# Editing a minibinder against Cas2

The target was the CRISPR-associated endoribonuclease Cas2.

Target sequence: MRYRGKRFNEYVVVYDISDNRERLKVDRILKNYGFRVQKSVFECKLNEFLKKKLIAELQALNVKTGFIKIYLLTDIVDAKTLGRPSPSIDDKDAFIV

Starting binder sequence: GLEEFEETARRQREALWDDDLETYRRELKRFIALPTDDPEVAIMKEESRKRLAQAEAILSGAISDPEALEEAYGEMNLLSGKQIRGLRKLRQ

Predicted starting complex, target first:
Amino acid sequence: MRYRGKRFNEYVVVYDISDNRERLKVDRILKNYGFRVQKSVFECKLNEFLKKKLIAELQALNVKTGFIKIYLLTDIVDAKTLGRPSPSIDDKDAFIV
Amino acid sequence: GLEEFEETARRQREALWDDDLETYRRELKRFIALPTDDPEVAIMKEESRKRLAQAEAILSGAISDPEALEEAYGEMNLLSGKQIRGLRKLRQ
Repeated sequence: MRYRGKRFNEYVVVYDISDNRERLKVDRILKNYGFRVQKSVFECKLNEFLKKKLIAELQALNVKTGFIKIYLLTDIVDAKTLGRPSPSIDDKDAFIV
Repeated sequence: GLEEFEETARRQREALWDDDLETYRRELKRFIALPTDDPEVAIMKEESRKRLAQAEAILSGAISDPEALEEAYGEMNLLSGKQIRGLRKLRQ
């Protein structure tokens, strides 16, 4: 049995999708799993079952006008919010999963 | 009022995230027991009774398979989120 110390882990889901209809479908799915923290960024608490389910639902959309990235936040993630709302997340920088 | 339903639903989800199934069970019982005339809330109570049965089964050891536990916890979490969103909509 793999020990993780937590039942649920924190994930950040970011997307850059140009078609409005595709983006709304992604939004609708992500609202079931987490909270919007930026225009195209959600924070989701997922266990392995929910992670698999979310990925399957997003894959089924077959998004053609962009992409979705899912990052696991570890216990050592140092995150700060400055300003309102902070542009601290840079879309050009990839977070390693 | 609906405020109490939403507050218990939020406590349920927080308890799951903290791996505190005893608190989750207690807040589910509280949600089910709160009075309501709203038929949408009555539907939420029926779903909550199913999750209460799952919580009881986990606490008693009747569900112990790791894969079944992951599915049960996932279903509990999804329901809590759905109910919080639904209650916020009803309060508008």

All structures and binding outcomes described here were predicted by computation, and none was measured.

## 1. Y73→Q

Against the starting design, Y73→Q was predicted to leave binding about unchanged. Y73, in the binder's fourth helix, had rested against target R7 and F8. Glutamine gave up both contacts and met target Y3 instead, which may have offset the loss of the ring. The starting design remained the current lead.

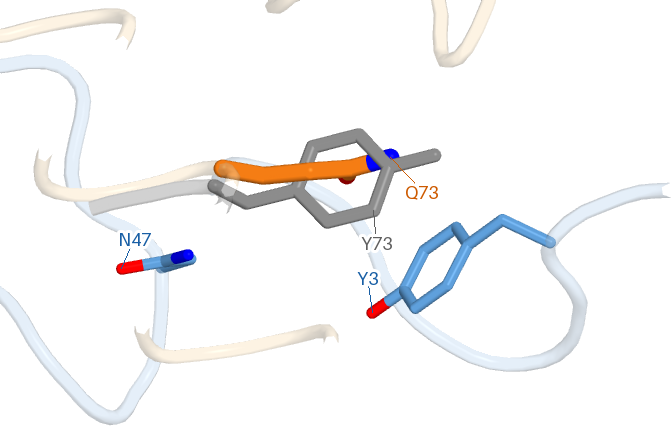
Y73→Q near target Y3 and N47, with the old binder laid onto the new pose, the old side chain gray, the new one orange and target residues blue. The close-ups each come from a single predicted structure, whose polar contacts are dashed; only those that persist from model to model count as bonds in the text.

## 2. W17→F

The prediction placed W17→F below the current lead, and the edit was dropped. In the binder's first helix, W17 lay against target F8 and K45. Phenylalanine reached the same partners, but elsewhere binder R85 lost its hydrogen bond to target N32. The larger indole may have filled this site better and helped seat the rest of the binder.

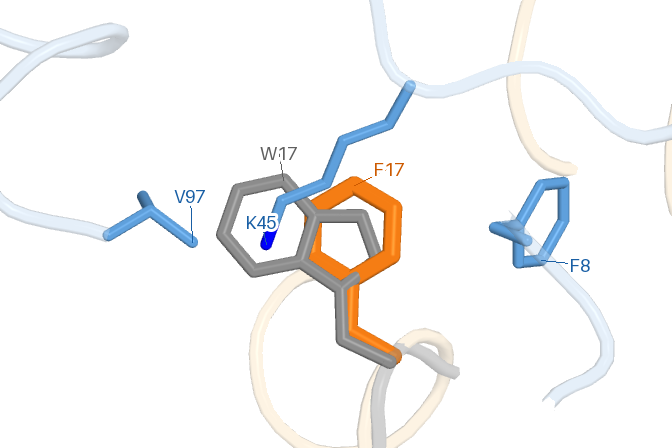
W17→F beside target F8, K45 and V97, with the old binder laid onto the new pose.

## 3. Y73→P

Within the binding region, Y73→P was predicted to strongly disfavor binding. The candidate could not be placed reliably on the target, so its contacts were unknown. Proline removed the ring that had met target R7 and F8, and it also lacks the backbone NH that a helix uses for hydrogen bonding. Since glutamine had been tolerated here, distortion of the binder's fourth helix was the likelier cause. The edit was discarded.

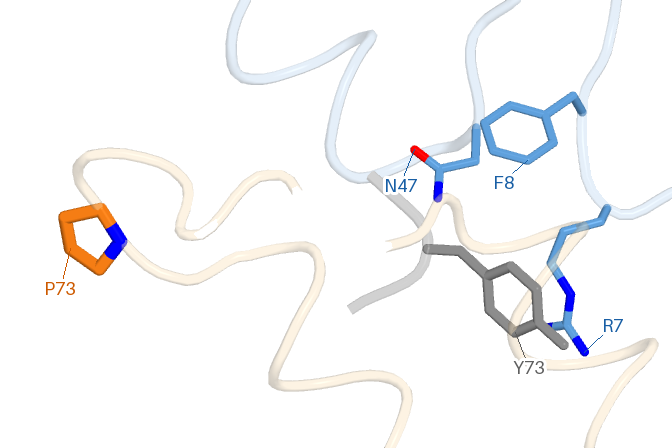
Y73→P laid onto the earlier design's pose, near target R7, F8 and N47.

## 4. L16→F/L69→F/E70→V/Y73→Q

With L16→F/L69→F/E70→V/Y73→Q, recognition of the target was expected to deteriorate sharply. No dependable model of the complex emerged. Binder L16 and L69 had only grazed target F8 and R7, respectively, whereas binder E70 had formed a salt bridge with target R7 and hydrogen bonds to N47 and the E48 backbone. Valine could supply neither the charge nor the side-chain hydrogen bonding, but the loss could not be assigned to any one of the four edits. None was kept.

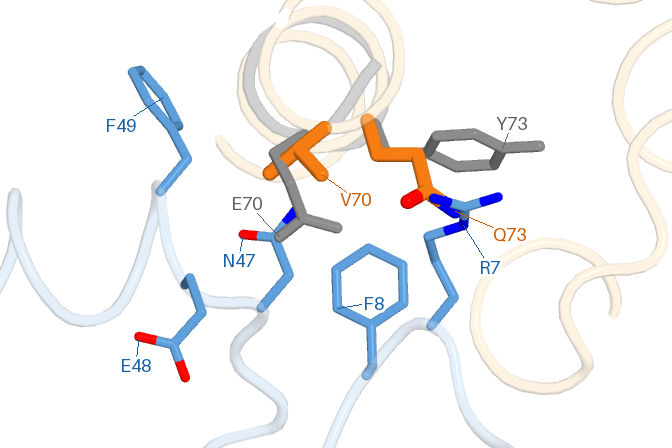
E70→V and Y73→Q laid onto the earlier design's pose, near target R7, F8, N47, E48 and F49.

## 5. E70→D

The E70→D candidate was modelled as binding more tightly than the current lead. At this fourth-helix position, aspartate preserved the salt bridge to target R7 and the links to target N47 and E48. The binder shifted on the target, and its D70 also touched target F49 and hydrogen-bonded to that residue's backbone. Carrying the same charge on a shorter side chain may have suited the target's backbone NH groups in this pose. The edit was carried forward.

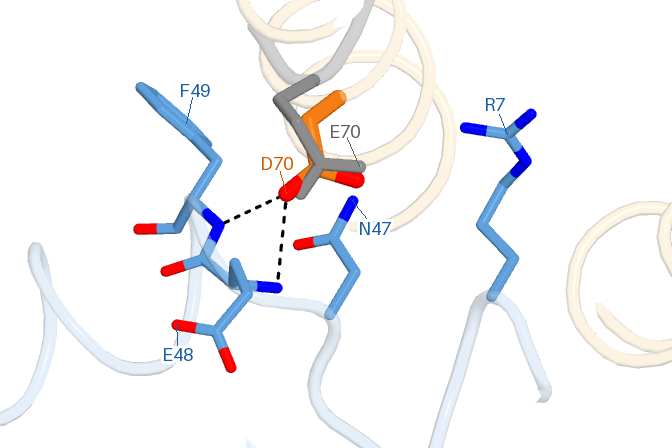
E70→D among target R7, N47, E48 and F49, with the old binder laid onto the new pose.

## 6. N77→A

Compared with the current lead, N77→A was predicted to give a better binder. In the binder's fourth helix, N77 had sat against target F8 and L50, while alanine touched only F8. The contacts alone therefore did not explain the gain. Possibly a polar amide was costly to bury beside two hydrophobic side chains, and alanine's preference for helices may also have helped. The edit joined E70→D in the current lead.

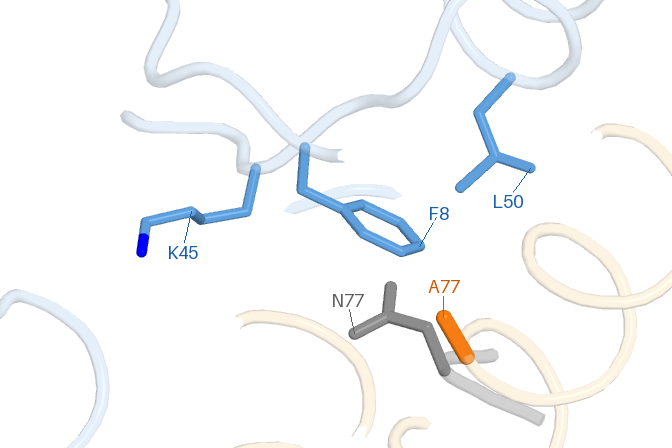
N77→A with target F8, K45 and L50.

## 7. Y73→F

The computed result for Y73→F was roughly level with the current lead. Phenylalanine lay against target R7 and F8 just as tyrosine had, which suggested that the hydroxyl added little at this site. The binder kept Y73.

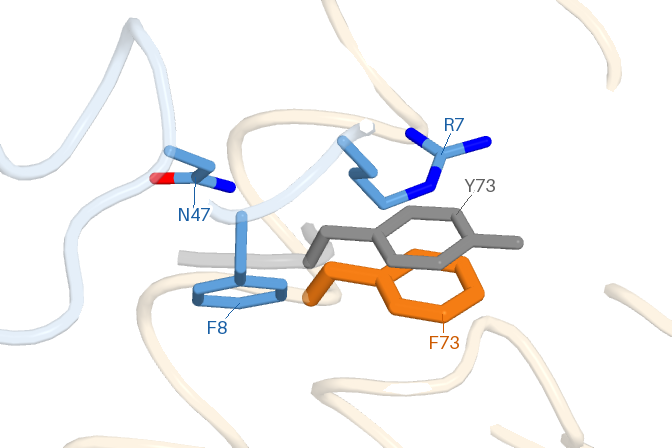
Y73→F beside target R7, F8 and N47.

## 8. L78→Y

L78→Y, in the binder's fourth helix, had an essentially neutral influence on predicted binding. Tyrosine retained leucine's contacts with target Y33, L50 and K53 and extended to N32. Elsewhere, binder R85 came against target K31, while binder D70 gained contact with target E48 but lost its hydrogen bond to that residue's backbone. The site appeared to have room for a ring, with gains and losses perhaps cancelling. The current lead stayed as it was.

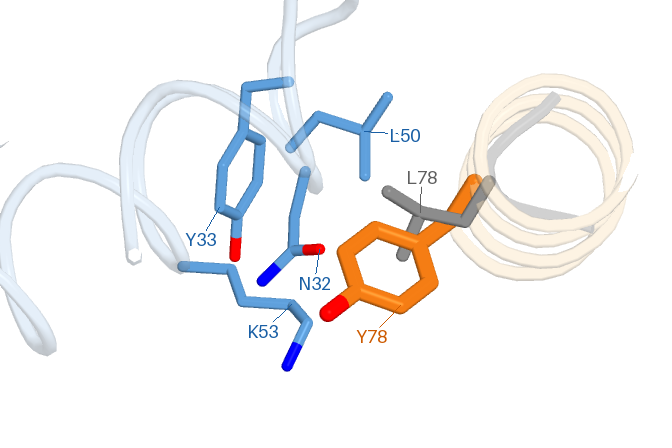
L78→Y with target N32, Y33, L50 and K53.

## 9. R10→Y/W17→Y/D70→L/Y73→F

Recognition of the target was predicted to decline once R10→Y/W17→Y/D70→L/Y73→F was introduced. The binder settled into a different pose. In its first helix, position 10 exchanged target D91 for F95, and Y17 still met target F8 and K45. In its fourth helix, L70 lay against target K6, N47, E48 and F49 and kept the backbone hydrogen bond to N47, but lost aspartate's other polar contacts. Binder F73 only brushed target F8 and N47, and binder L69 picked up target Y3.

Target R7 lost its salt bridges to both binder D70 and D19. That was a plausible cost, although this candidate did not separate the effects of its edits. All four were dropped.

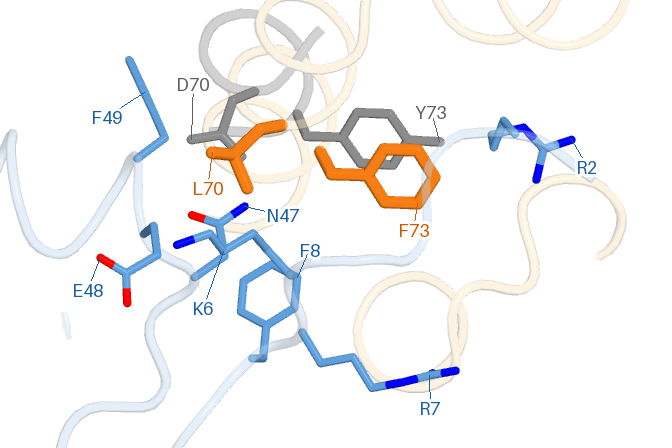
D70→L and Y73→F near target K6, R7, F8, N47, E48 and F49.

## 10. L16→Y/D19→S/A77→I/L78→K

The L16→Y/D19→S/A77→I/L78→K candidate was expected to bind far less tightly than the current lead. Its position on the target was too uncertain to read contacts from. The edits enlarged a residue that had skimmed target F8, removed a loop charge paired with target R7, put a branched side chain where alanine had met target F8, and brought a positive charge toward target Y33, L50 and K53. Lost charge pairing, crowding and repulsion were all possible causes, but none was isolated. The candidate was set aside.

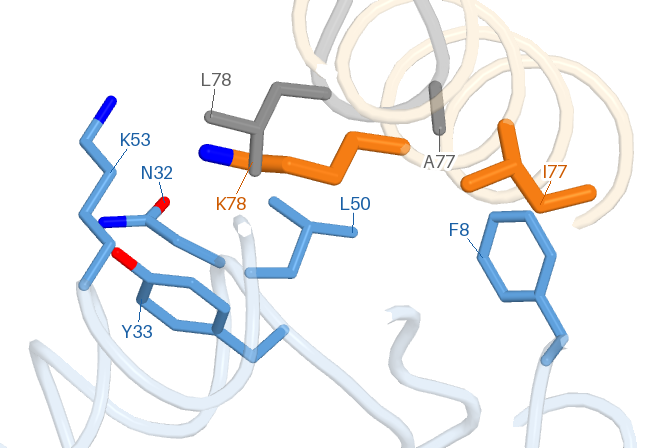
L78→K and A77→I with target F8, N32, Y33, L50 and K53.

## 11. E75→N

Relative to the current lead, E75→N was predicted to make a poorer binder. From the binder's fourth helix, E75 had leaned on target F49, which asparagine scarcely reached. Glutamate's longer aliphatic stretch may have covered the ring better, though an effect of the lost charge could not be excluded. The binder kept E75.

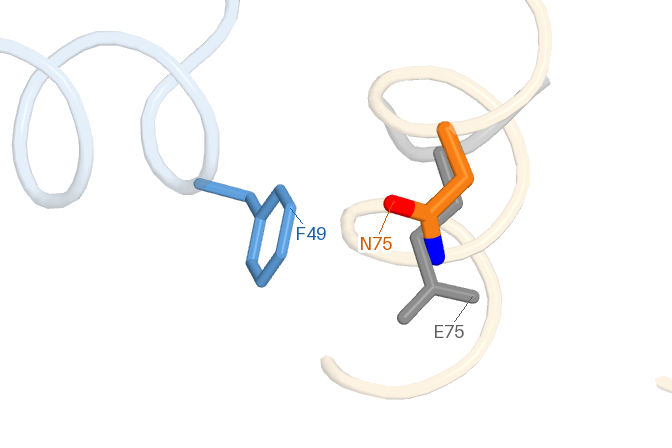
E75→N next to target F49.

## 12. L78→V

Modelling put L78→V below the current lead. Leucine had spanned target Y33, L50 and K53, but valine touched only L50, and binder R85 lost its hydrogen bond to the backbone of target K31. Given that tyrosine had been tolerated, the site seemed to need a side chain with at least leucine's reach. The edit was not retained.

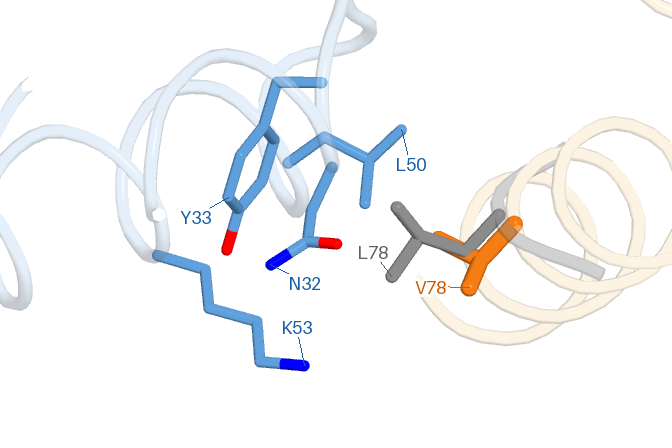
L78→V with target N32, Y33, L50 and K53.

## 13. D70→Q

At the interface, D70→Q was computed to disfavor binding. Glutamine maintained hydrogen bonds to target N47 and the E48 backbone, but lost the salt bridge to target R7 and the bond to the F49 backbone. Glutamate, which is similar in length, had formed that salt bridge in the starting design, so the missing negative charge probably contributed. D70 stayed in the current lead.

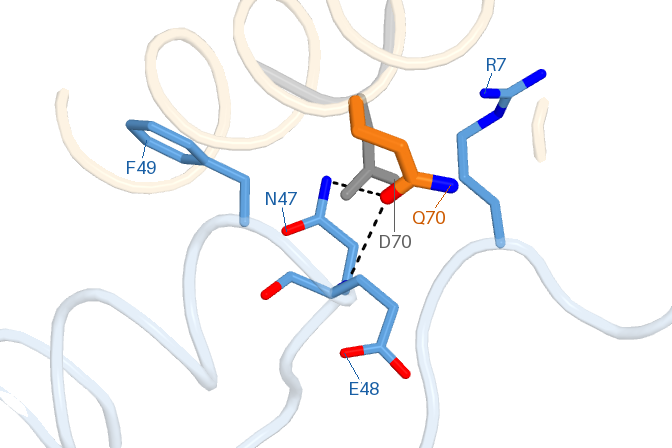
D70→Q among target R7, N47, E48 and F49.

## 14. Y73→M

With Y73→M in place, recognition of the target was expected to worsen. Methionine stayed against target F8 but no longer met R7, whereas tyrosine and phenylalanine had each covered both. A flat ring may suit that pair better than a flexible chain does. A ring was not strictly required, since glutamine had been tolerated in the starting design, but glutamine had found a substitute contact with target Y3 and methionine found none. The edit was dropped.

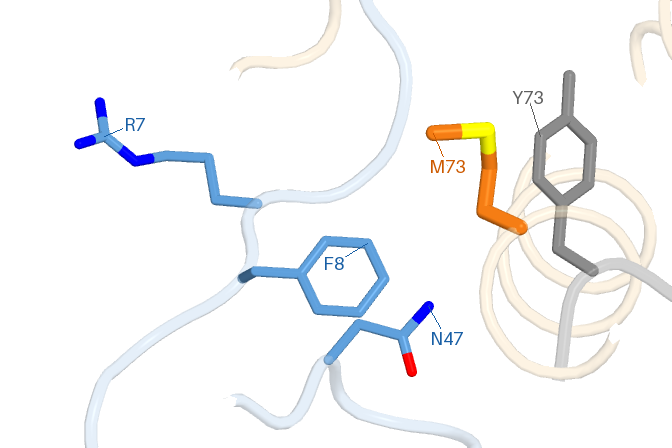
Y73→M beside target R7, F8 and N47.

## 15. R13→L/I43→R/L69→Q/L78→Y

The complex with the R13→L/I43→R/L69→Q/L78→Y candidate was predicted to be tighter than that with the current lead. Binder positions 13 and 43, in the first and third helices, had no consistent contact with the target before or after, and position 69 still only grazed target R7. Binder Y78 kept target Y33 and L50 and traded K53 for N32, while binder R85 gained contact with target K31.

L78→Y alone had been about neutral, so the gain presumably involved at least one other edit, perhaps acting through the binder's own fold. The contacts did not show which. All four were carried forward.

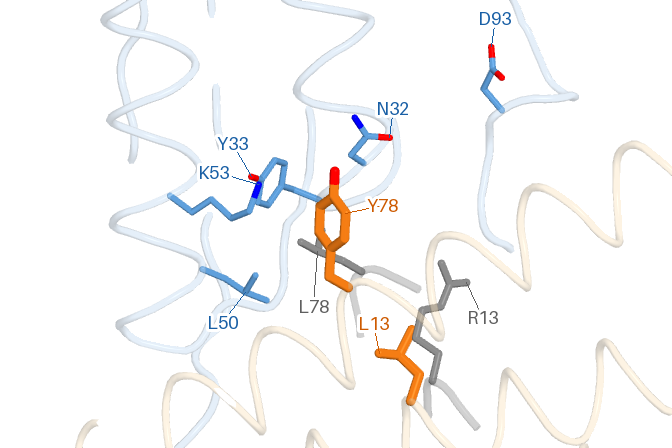
L78→Y and R13→L with target N32, Y33, L50, K53 and D93.

## 16. D70→E

Against the current lead, D70→E was predicted to leave binding much the same. Both acids formed the salt bridge with target R7 and a backbone hydrogen bond to target N47. Glutamate lost the other bond to N47, and it touched target E48 and bonded to its backbone in place of that of F49. Aspartate's earlier advantage therefore seemed to depend on the surrounding sequence. The binder kept D70.

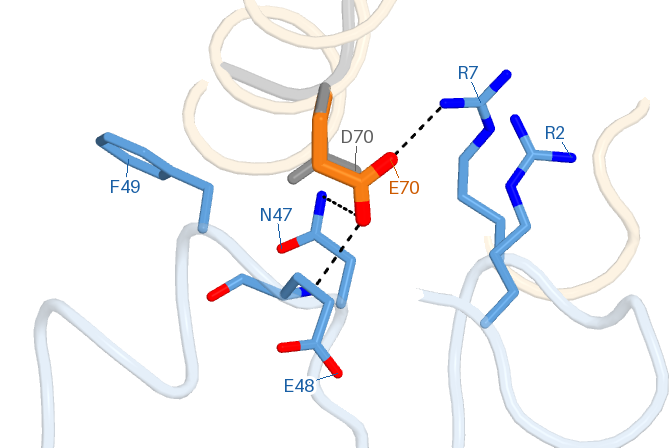
D70→E among target R2, R7, N47, E48 and F49.

## What the predictions favored

The best design overall was candidate 15, which carried R13→L/I43→R/L69→Q/E70→D/N77→A/L78→Y relative to the start. It was predicted to bind far better than the starting design, and its interface was modelled with confidence.

Final binder sequence: GLEEFEETARRQLEALWDDDLETYRRELKRFIALPTDDPEVARMKEESRKRLAQAEAILSGAISDPEAQDEAYGEMAYLSGKQIRGLRKLRQ

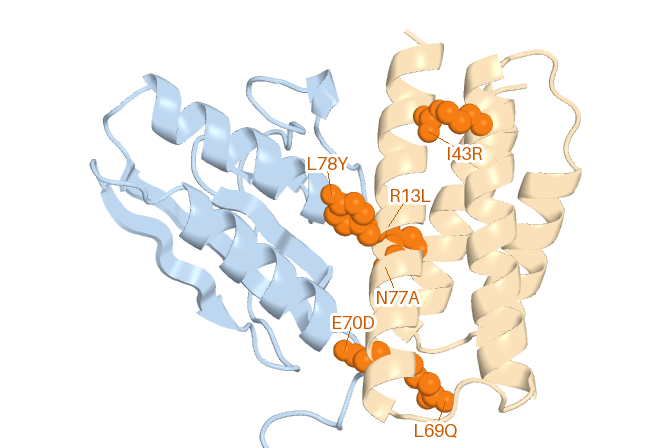
The whole final complex, with the target pale blue, the binder pale orange and side chains that differ from the start as orange spheres.

The binder's fourth helix carried most of the interface. The predictions favored an acid at position 70, pairing with target R7 and hydrogen-bonding along target N47 to F49, with aspartate matching or beating glutamate. Around target F8, they favored tryptophan over phenylalanine at binder position 17, tyrosine or phenylalanine over methionine at 73, and alanine over asparagine at 77. Glutamine was also tolerated at 73 in the starting design.

Binder position 75 did better with glutamate reaching target F49, and position 78 with leucine or tyrosine spanning target Y33 and L50. The remaining contacts came from binder D19 with target R7, binder E71 with target F49, binder R85 with target K31 and N32, and binder R88 with target F95, although none of these positions was edited alone.

The predictions argued against proline at binder position 73, removing the charge at 70, and the shorter side chains tried at 75 and 78. Candidates that replaced several of the main contact residues at once all had poorer predicted binding.